Researcher: The target is [ribosomal protein bS18]-alanine N-acetyltransferase.

Target sequence: MRWWDIDPVLGLEHELFPEDAWSAGMFWSELAHARGPGATRRYVVAEEPATGRIVGYAGLAAAGDLADVQTIGVVRDHWGGGLGSELLTDLLKHATAFECTAVLLEVRVDNTRAQKLYERFGFEPIGFRRGYYQPGNIDALVMRLHVQETETD

Starting minibinder sequence: SNREALLRYNRKRAPFGLDEIDRILEAFYQEELAEYEEEYPEEERARLKRALARYYQDFLDGQAELRRLAAQ

Modeller: Every structure and outcome here is computed, not measured.

Researcher: Is the variant with A51->R and G62->D predicted to strengthen or weaken binding?

Modeller: It is predicted to strengthen it, and becomes the current lead. Both edits sit in binder helix 3. A51 rests against target W28, whereas R51 lies on target W3 and hydrogen-bonds to the backbone of W4. D62 adds a hydrogen bond to target S23, where glycine has no lasting contact. Either edit could supply the gain.

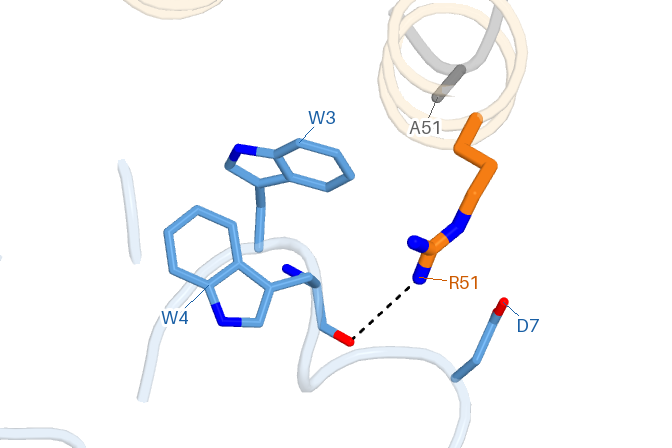
A51->R near target W3, W4 and D7, with the old binder overlaid on the new pose, the old side chain gray, the new orange and target residues blue. In every panel, a dashed line is a polar contact in that particular model; the text counts only contacts that most of the models share.

Researcher: What is the net effect of D62->S on the current lead?

Modeller: A large loss in predicted binding. Aspartate hydrogen-bonds to target S23, but with serine the binder cannot be placed reliably. Serine may lack the reach or charge for that bond, though this is an incomplete explanation, since the starting design docks with glycine there.

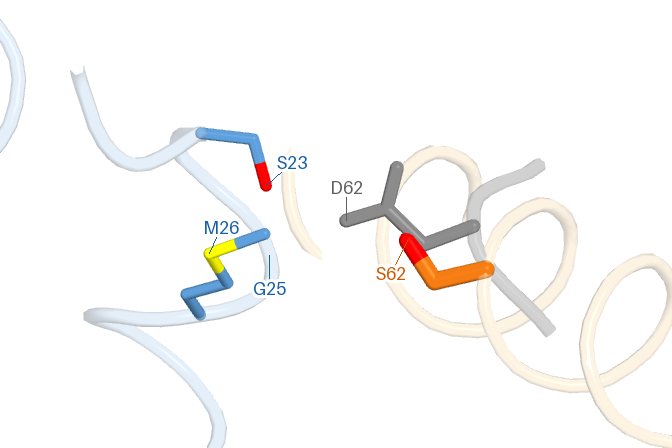
D62->S beside target S23, G25 and M26.

Researcher: Rate Y9->V, Y55->H and D62->N together: helps, hurts or neutral?

Modeller: Hurts badly, in the prediction, leaving no dependable pose. In the current lead, Y9 in helix 1 hydrogen-bonds to target M26, S29 and E30. From helix 3, Y55 bonds to target D7 and D62 to target S23. With all these disturbed together, no single edit can be blamed.

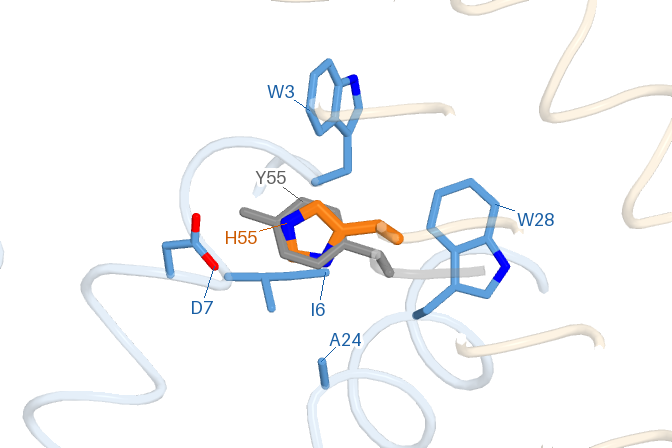
Y55->H among target W3, I6, D7, A24 and W28.

Researcher: For Y55->I, is my colleague right to expect poorer binding than the current lead?

Modeller: No, predicted binding is stronger, and the edit is kept. Isoleucine gives up tyrosine's contacts with target D7 and A24, including the hydrogen bond, but still meets target W3, I6 and W28. Binder E32 also gains contact with that W28. A compact hydrophobic side chain seems to suit this nonpolar patch.

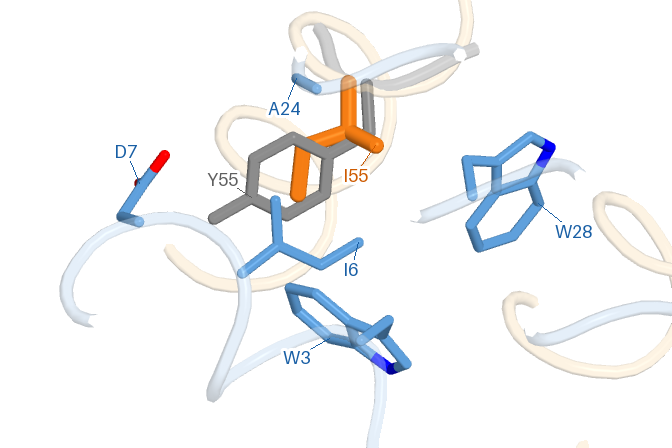
Y55->I among target W3, I6, D7, A24 and W28.

Researcher: Should F59->L strengthen or weaken binding?

Modeller: It is predicted to weaken it sharply. F59, in helix 3, lies against target G25 and W28, and the leucine variant has no convincing bound arrangement. Glycine leaves the target backbone exposed, and a flat ring probably covers it better than a branched chain.

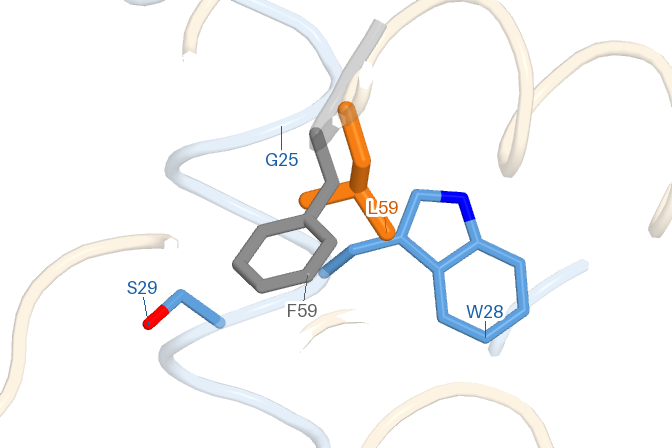
F59->L facing target G25, W28 and S29.

Researcher: What net effect does Y9->I have?

Modeller: A large predicted loss. Isoleucine still touches target W22 and M26, but loses tyrosine's hydrogen bonds to target S29, E30 and the M26 backbone. Binder N2 and R8 also lose bonds to the target backbone, and new contacts from binder A5 and K12 do not compensate. The site apparently needs tyrosine's reach and hydroxyl as well as hydrophobic bulk.

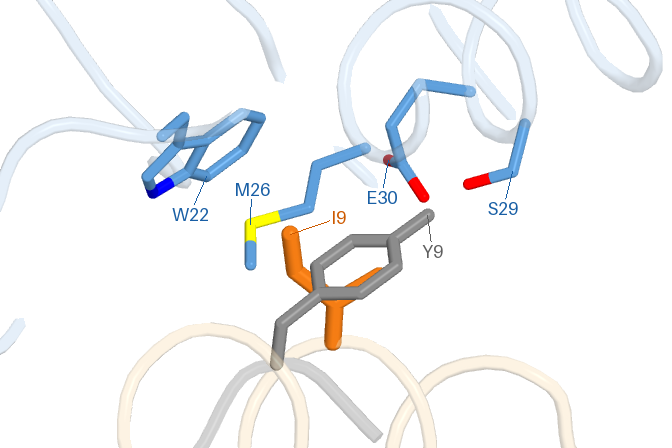
Y9->I among target W22, M26, S29 and E30.

Researcher: Does A5->G with K12->T help, hurt or make no difference?

Modeller: It hurts modelled binding severely, and the binder's placement becomes uncertain. In helix 1, A5 touches target D20, while K12 forms salt bridges with target D68 and E106. Glycine may loosen the helix and threonine removes the charge, but their effects cannot be separated.

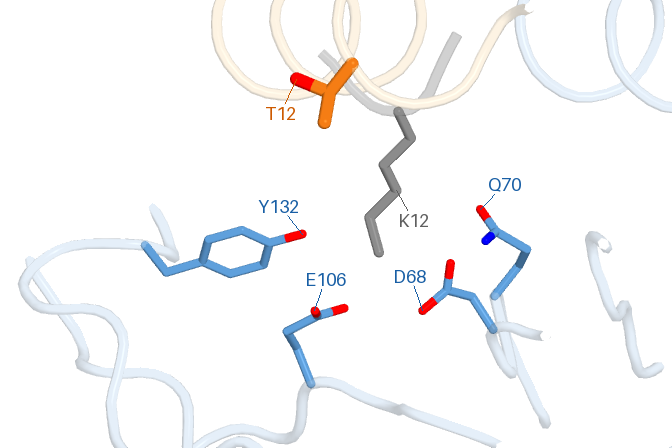
K12->T near target D68, Q70, E106 and Y132.

Researcher: Take N2->L with Y29->V. My colleague thinks it binds more poorly. Is that true?

Modeller: Yes, far more poorly by prediction, with no trustworthy pose. Leucine cannot make the side-chain hydrogen bond that N2 offers the backbone of target E19. In helix 2, valine replaces a ring resting on target W28. Either loss could matter.

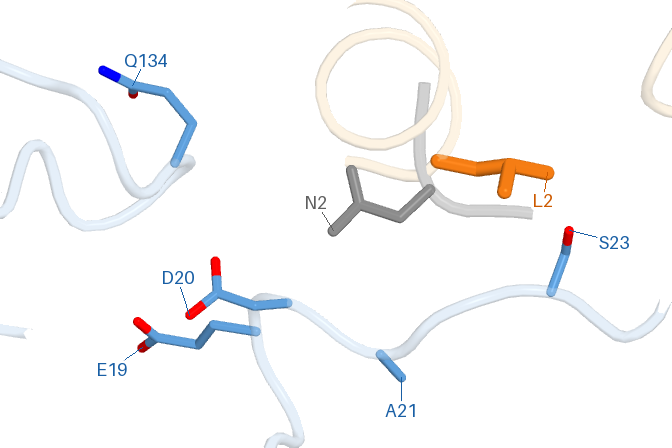
N2->L near target E19, D20, A21, S23 and Q134.

Researcher: Is Y9->M with F28->W expected to strengthen or weaken binding?

Modeller: It is expected to weaken it greatly, and no clear docking emerges. Methionine lacks the hydroxyl that binder Y9 presents to target S29 and E30. F28, in helix 2, fits against target W28, L31 and A32, where tryptophan might be too large, though this pairing cannot establish that.

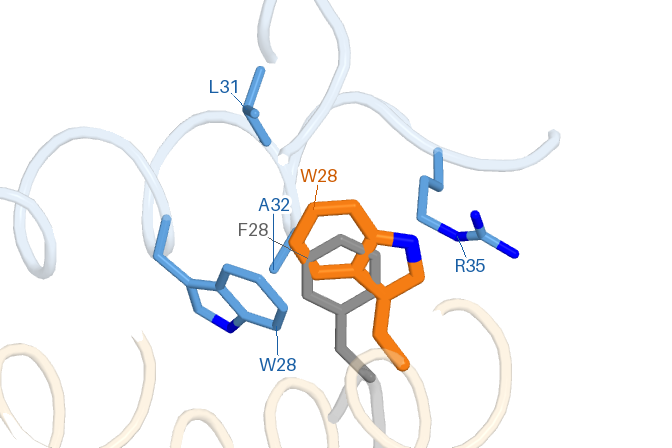
F28->W against target W28, L31, A32 and R35.

Researcher: What is the net result of D62->W?

Modeller: A steep loss in computed binding, without a reliable pose. A bulky ring replaces the small carboxylate bonded to target S23. Together with the serine variant, this suggests that the site favors aspartate's particular size and charge.

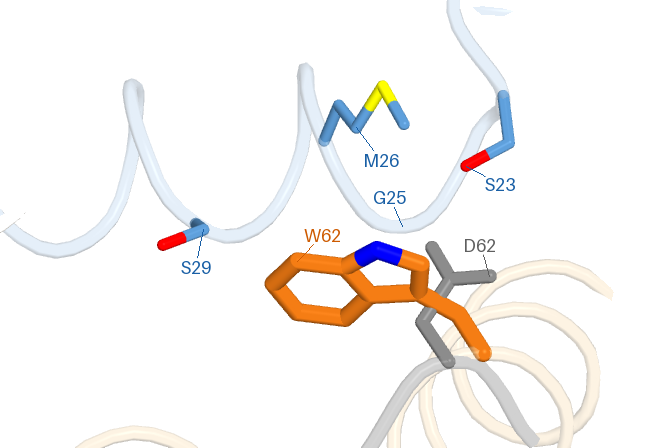
D62->W beside target S23, G25, M26 and S29.

Researcher: How would you rate R8->F: helpful, harmful or neutral?

Modeller: Very harmful to predicted binding. R8, in helix 1, lies along target Y132 and Y133 and hydrogen-bonds to the Y132 backbone. The phenylalanine variant has no settled placement, perhaps because a rigid ring cannot replace a flexible chain with a polar, charged tip.

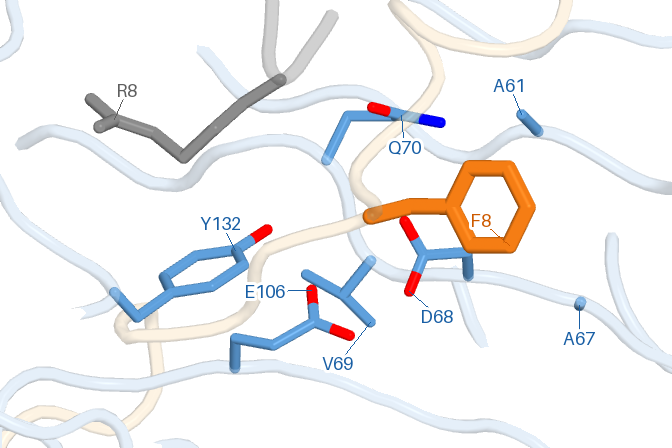
R8->F overlaid on the earlier design's pose, near target D68, Q70, E106 and Y132.

Researcher: With I24->Y and F59->K, my colleague expects weaker binding. Do you agree?

Modeller: Yes, it is predicted to be much weaker, and the pose is unresolved. I24, in helix 2, only grazes target H33, while F59 covers target G25 and W28. Putting a charge in place of that ring is a plausible cause, but the added tyrosine may contribute.

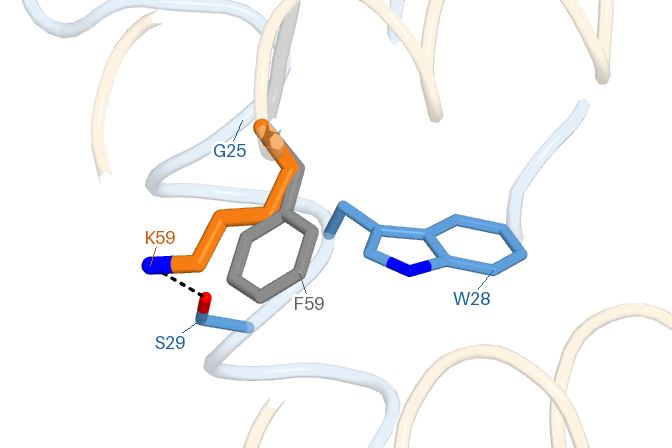
F59->K facing target G25, W28 and S29.

Researcher: Does L25->G strengthen or weaken predicted binding?

Modeller: It strengthens predicted binding greatly, giving a new current lead. L25, in helix 2, contacts target W28, S29 and A32, whereas the glycine hydrogen-bonds to that W28 through its backbone. Binder F16 and I21 gain packing against target H33, and I24 against target A32, although binder E32 and L48 lose contacts. Removing the side chain probably lets the helix settle closer.

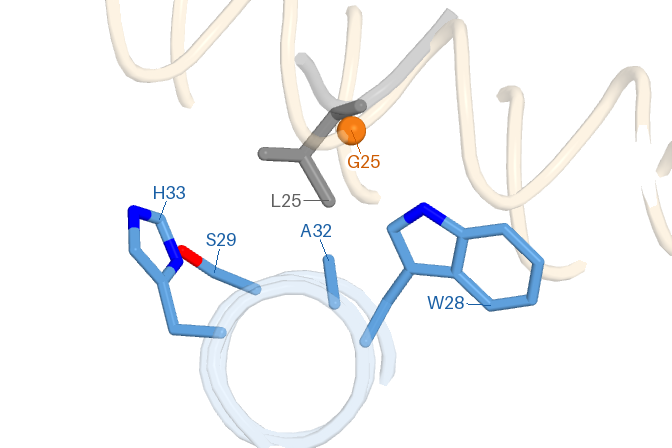
L25->G opposite target W28, S29, A32 and H33.

Researcher: What is the net effect of K12->N, F16->E and R51->E?

Modeller: Essentially none on predicted binding, so the current lead stays. N12 loses the salt bridges to target D68 and E106. E16 trades packing for a hydrogen bond with target H33. E51 still touches target W3 but sits near the like charge of target D7. Gains and losses may cancel, but the K12 salt bridges look dispensable in this combination.

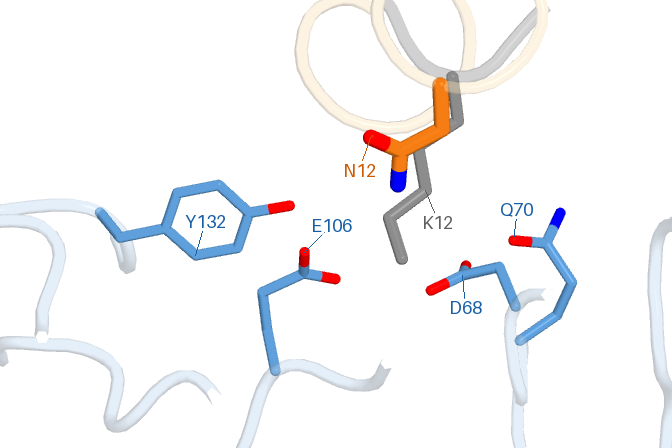
K12->N near target D68, Q70, E106 and Y132.

Researcher: Rate L52->Y: helps, hurts or neutral?

Modeller: Hurts heavily, as modelled. Both side chains reach target W3 and W28 from helix 3. With tyrosine, however, binder G25 loses its bond to target W28, I21 leaves target H33, and the salt bridges to target R2 and R35 rearrange. The larger ring may wedge helix 2 out of its close fit.

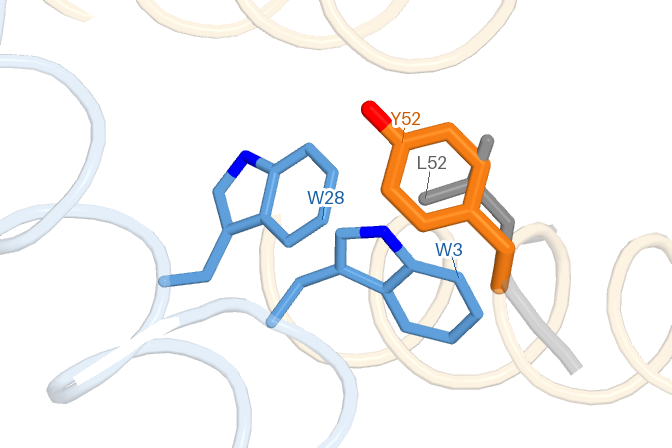
L52->Y against target W3 and W28.

Researcher: Does F59->P bind more poorly, as my colleague suspects?

Modeller: Yes, the prediction is far poorer, with no credible bound structure. Proline removes the ring now covering target G25, W28 and S29, and may also distort helix 3.

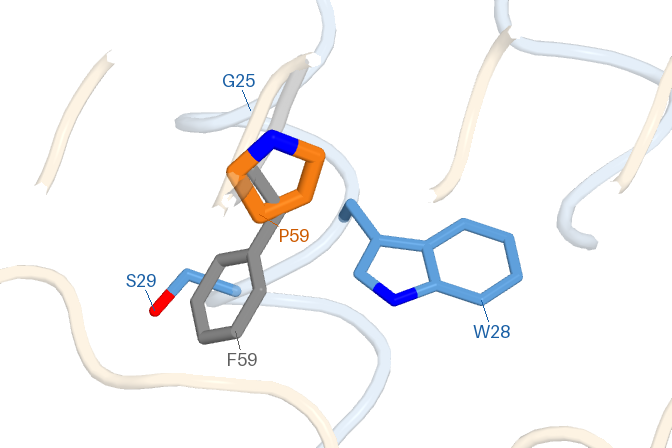
F59->P facing target G25, W28 and S29.

Researcher: Are F16->E, Y36->I and D58->A together predicted to strengthen or weaken binding?

Modeller: They are predicted to strengthen it, and all are carried forward. E16 stays against target H33 and adds a hydrogen bond to it. I36 merely brushes target W3, losing tyrosine's hydrogen bond. A58 keeps contact with target A24 but drops the bonds to target S23 and G25. Meanwhile, binder E32 and E35 gain salt bridges to target R2. The new contacts may outweigh the old, but no edit earns the credit alone.

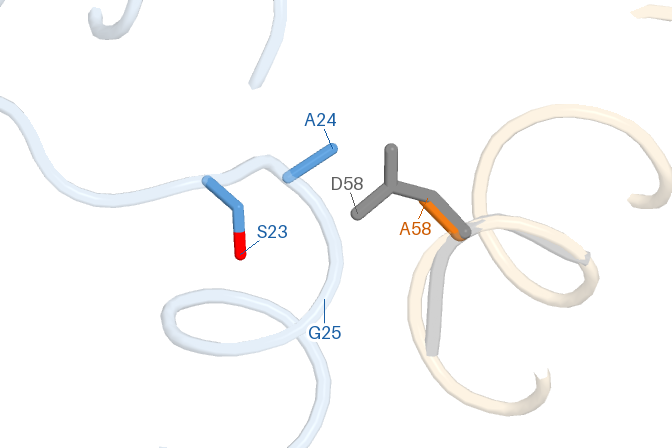
D58->A beside target S23, A24 and G25.

Researcher: What net change comes from R8->K, R13->M and E31->V?

Modeller: Predicted binding is about the same, so these edits are not kept. K8 swaps a salt bridge with target D20 for a bond to the backbone of target Y132. M13 touches target H33 instead of bonding to S29, and V31 rests against target R35 without the salt bridge. The exchanges may roughly balance.

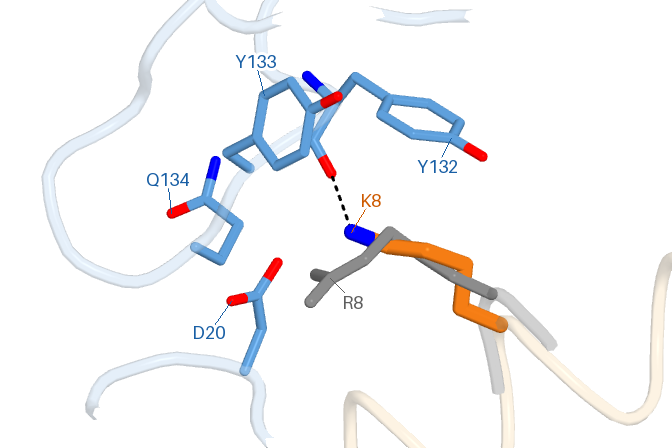
R8->K near target D20, Y132, Y133 and Q134.

Researcher: Which design ranks best overall?

Modeller: The one carrying F16->E, L25->G, Y36->I, A51->R, Y55->I, D58->A and G62->D. Its predicted binding is far better than the start's, and its interface is modelled with confidence.

Its sequence is: SNREALLRYNRKRAPEGLDEIDRIGEAFYQEELAEIEEEYPEEERARLKRRLARIYQAFLDDQAELRRLAAQ

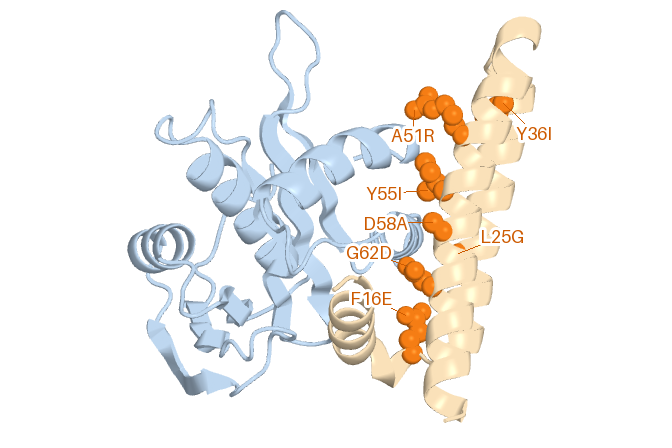
The final complex, with the target pale blue, the binder pale orange and side chains that differ from the start as orange spheres.

Researcher: What does this target want from a binder?

Modeller: The predictions favor closely fitted hydrophobic packing around target W3 and W28, with leucine at binder position 52, isoleucine at 55 and phenylalanine at 59. Glycine at binder position 25 lets the backbone itself bond to target W28. Among polar contacts, they favor binder Y9 against target S29 and E30, D62 against target S23, and a long, positive side chain at position 8 beside target Y132. Acidic binder residues also meet target R2, H33 and R35, though their separate value is untested. Binder positions 12, 13, 31 and 51 tolerate change in the combinations tried.

They disfavor extra bulk at binder position 52, losing the ring at 9 or 59, phenylalanine at 8, and serine or tryptophan at 62.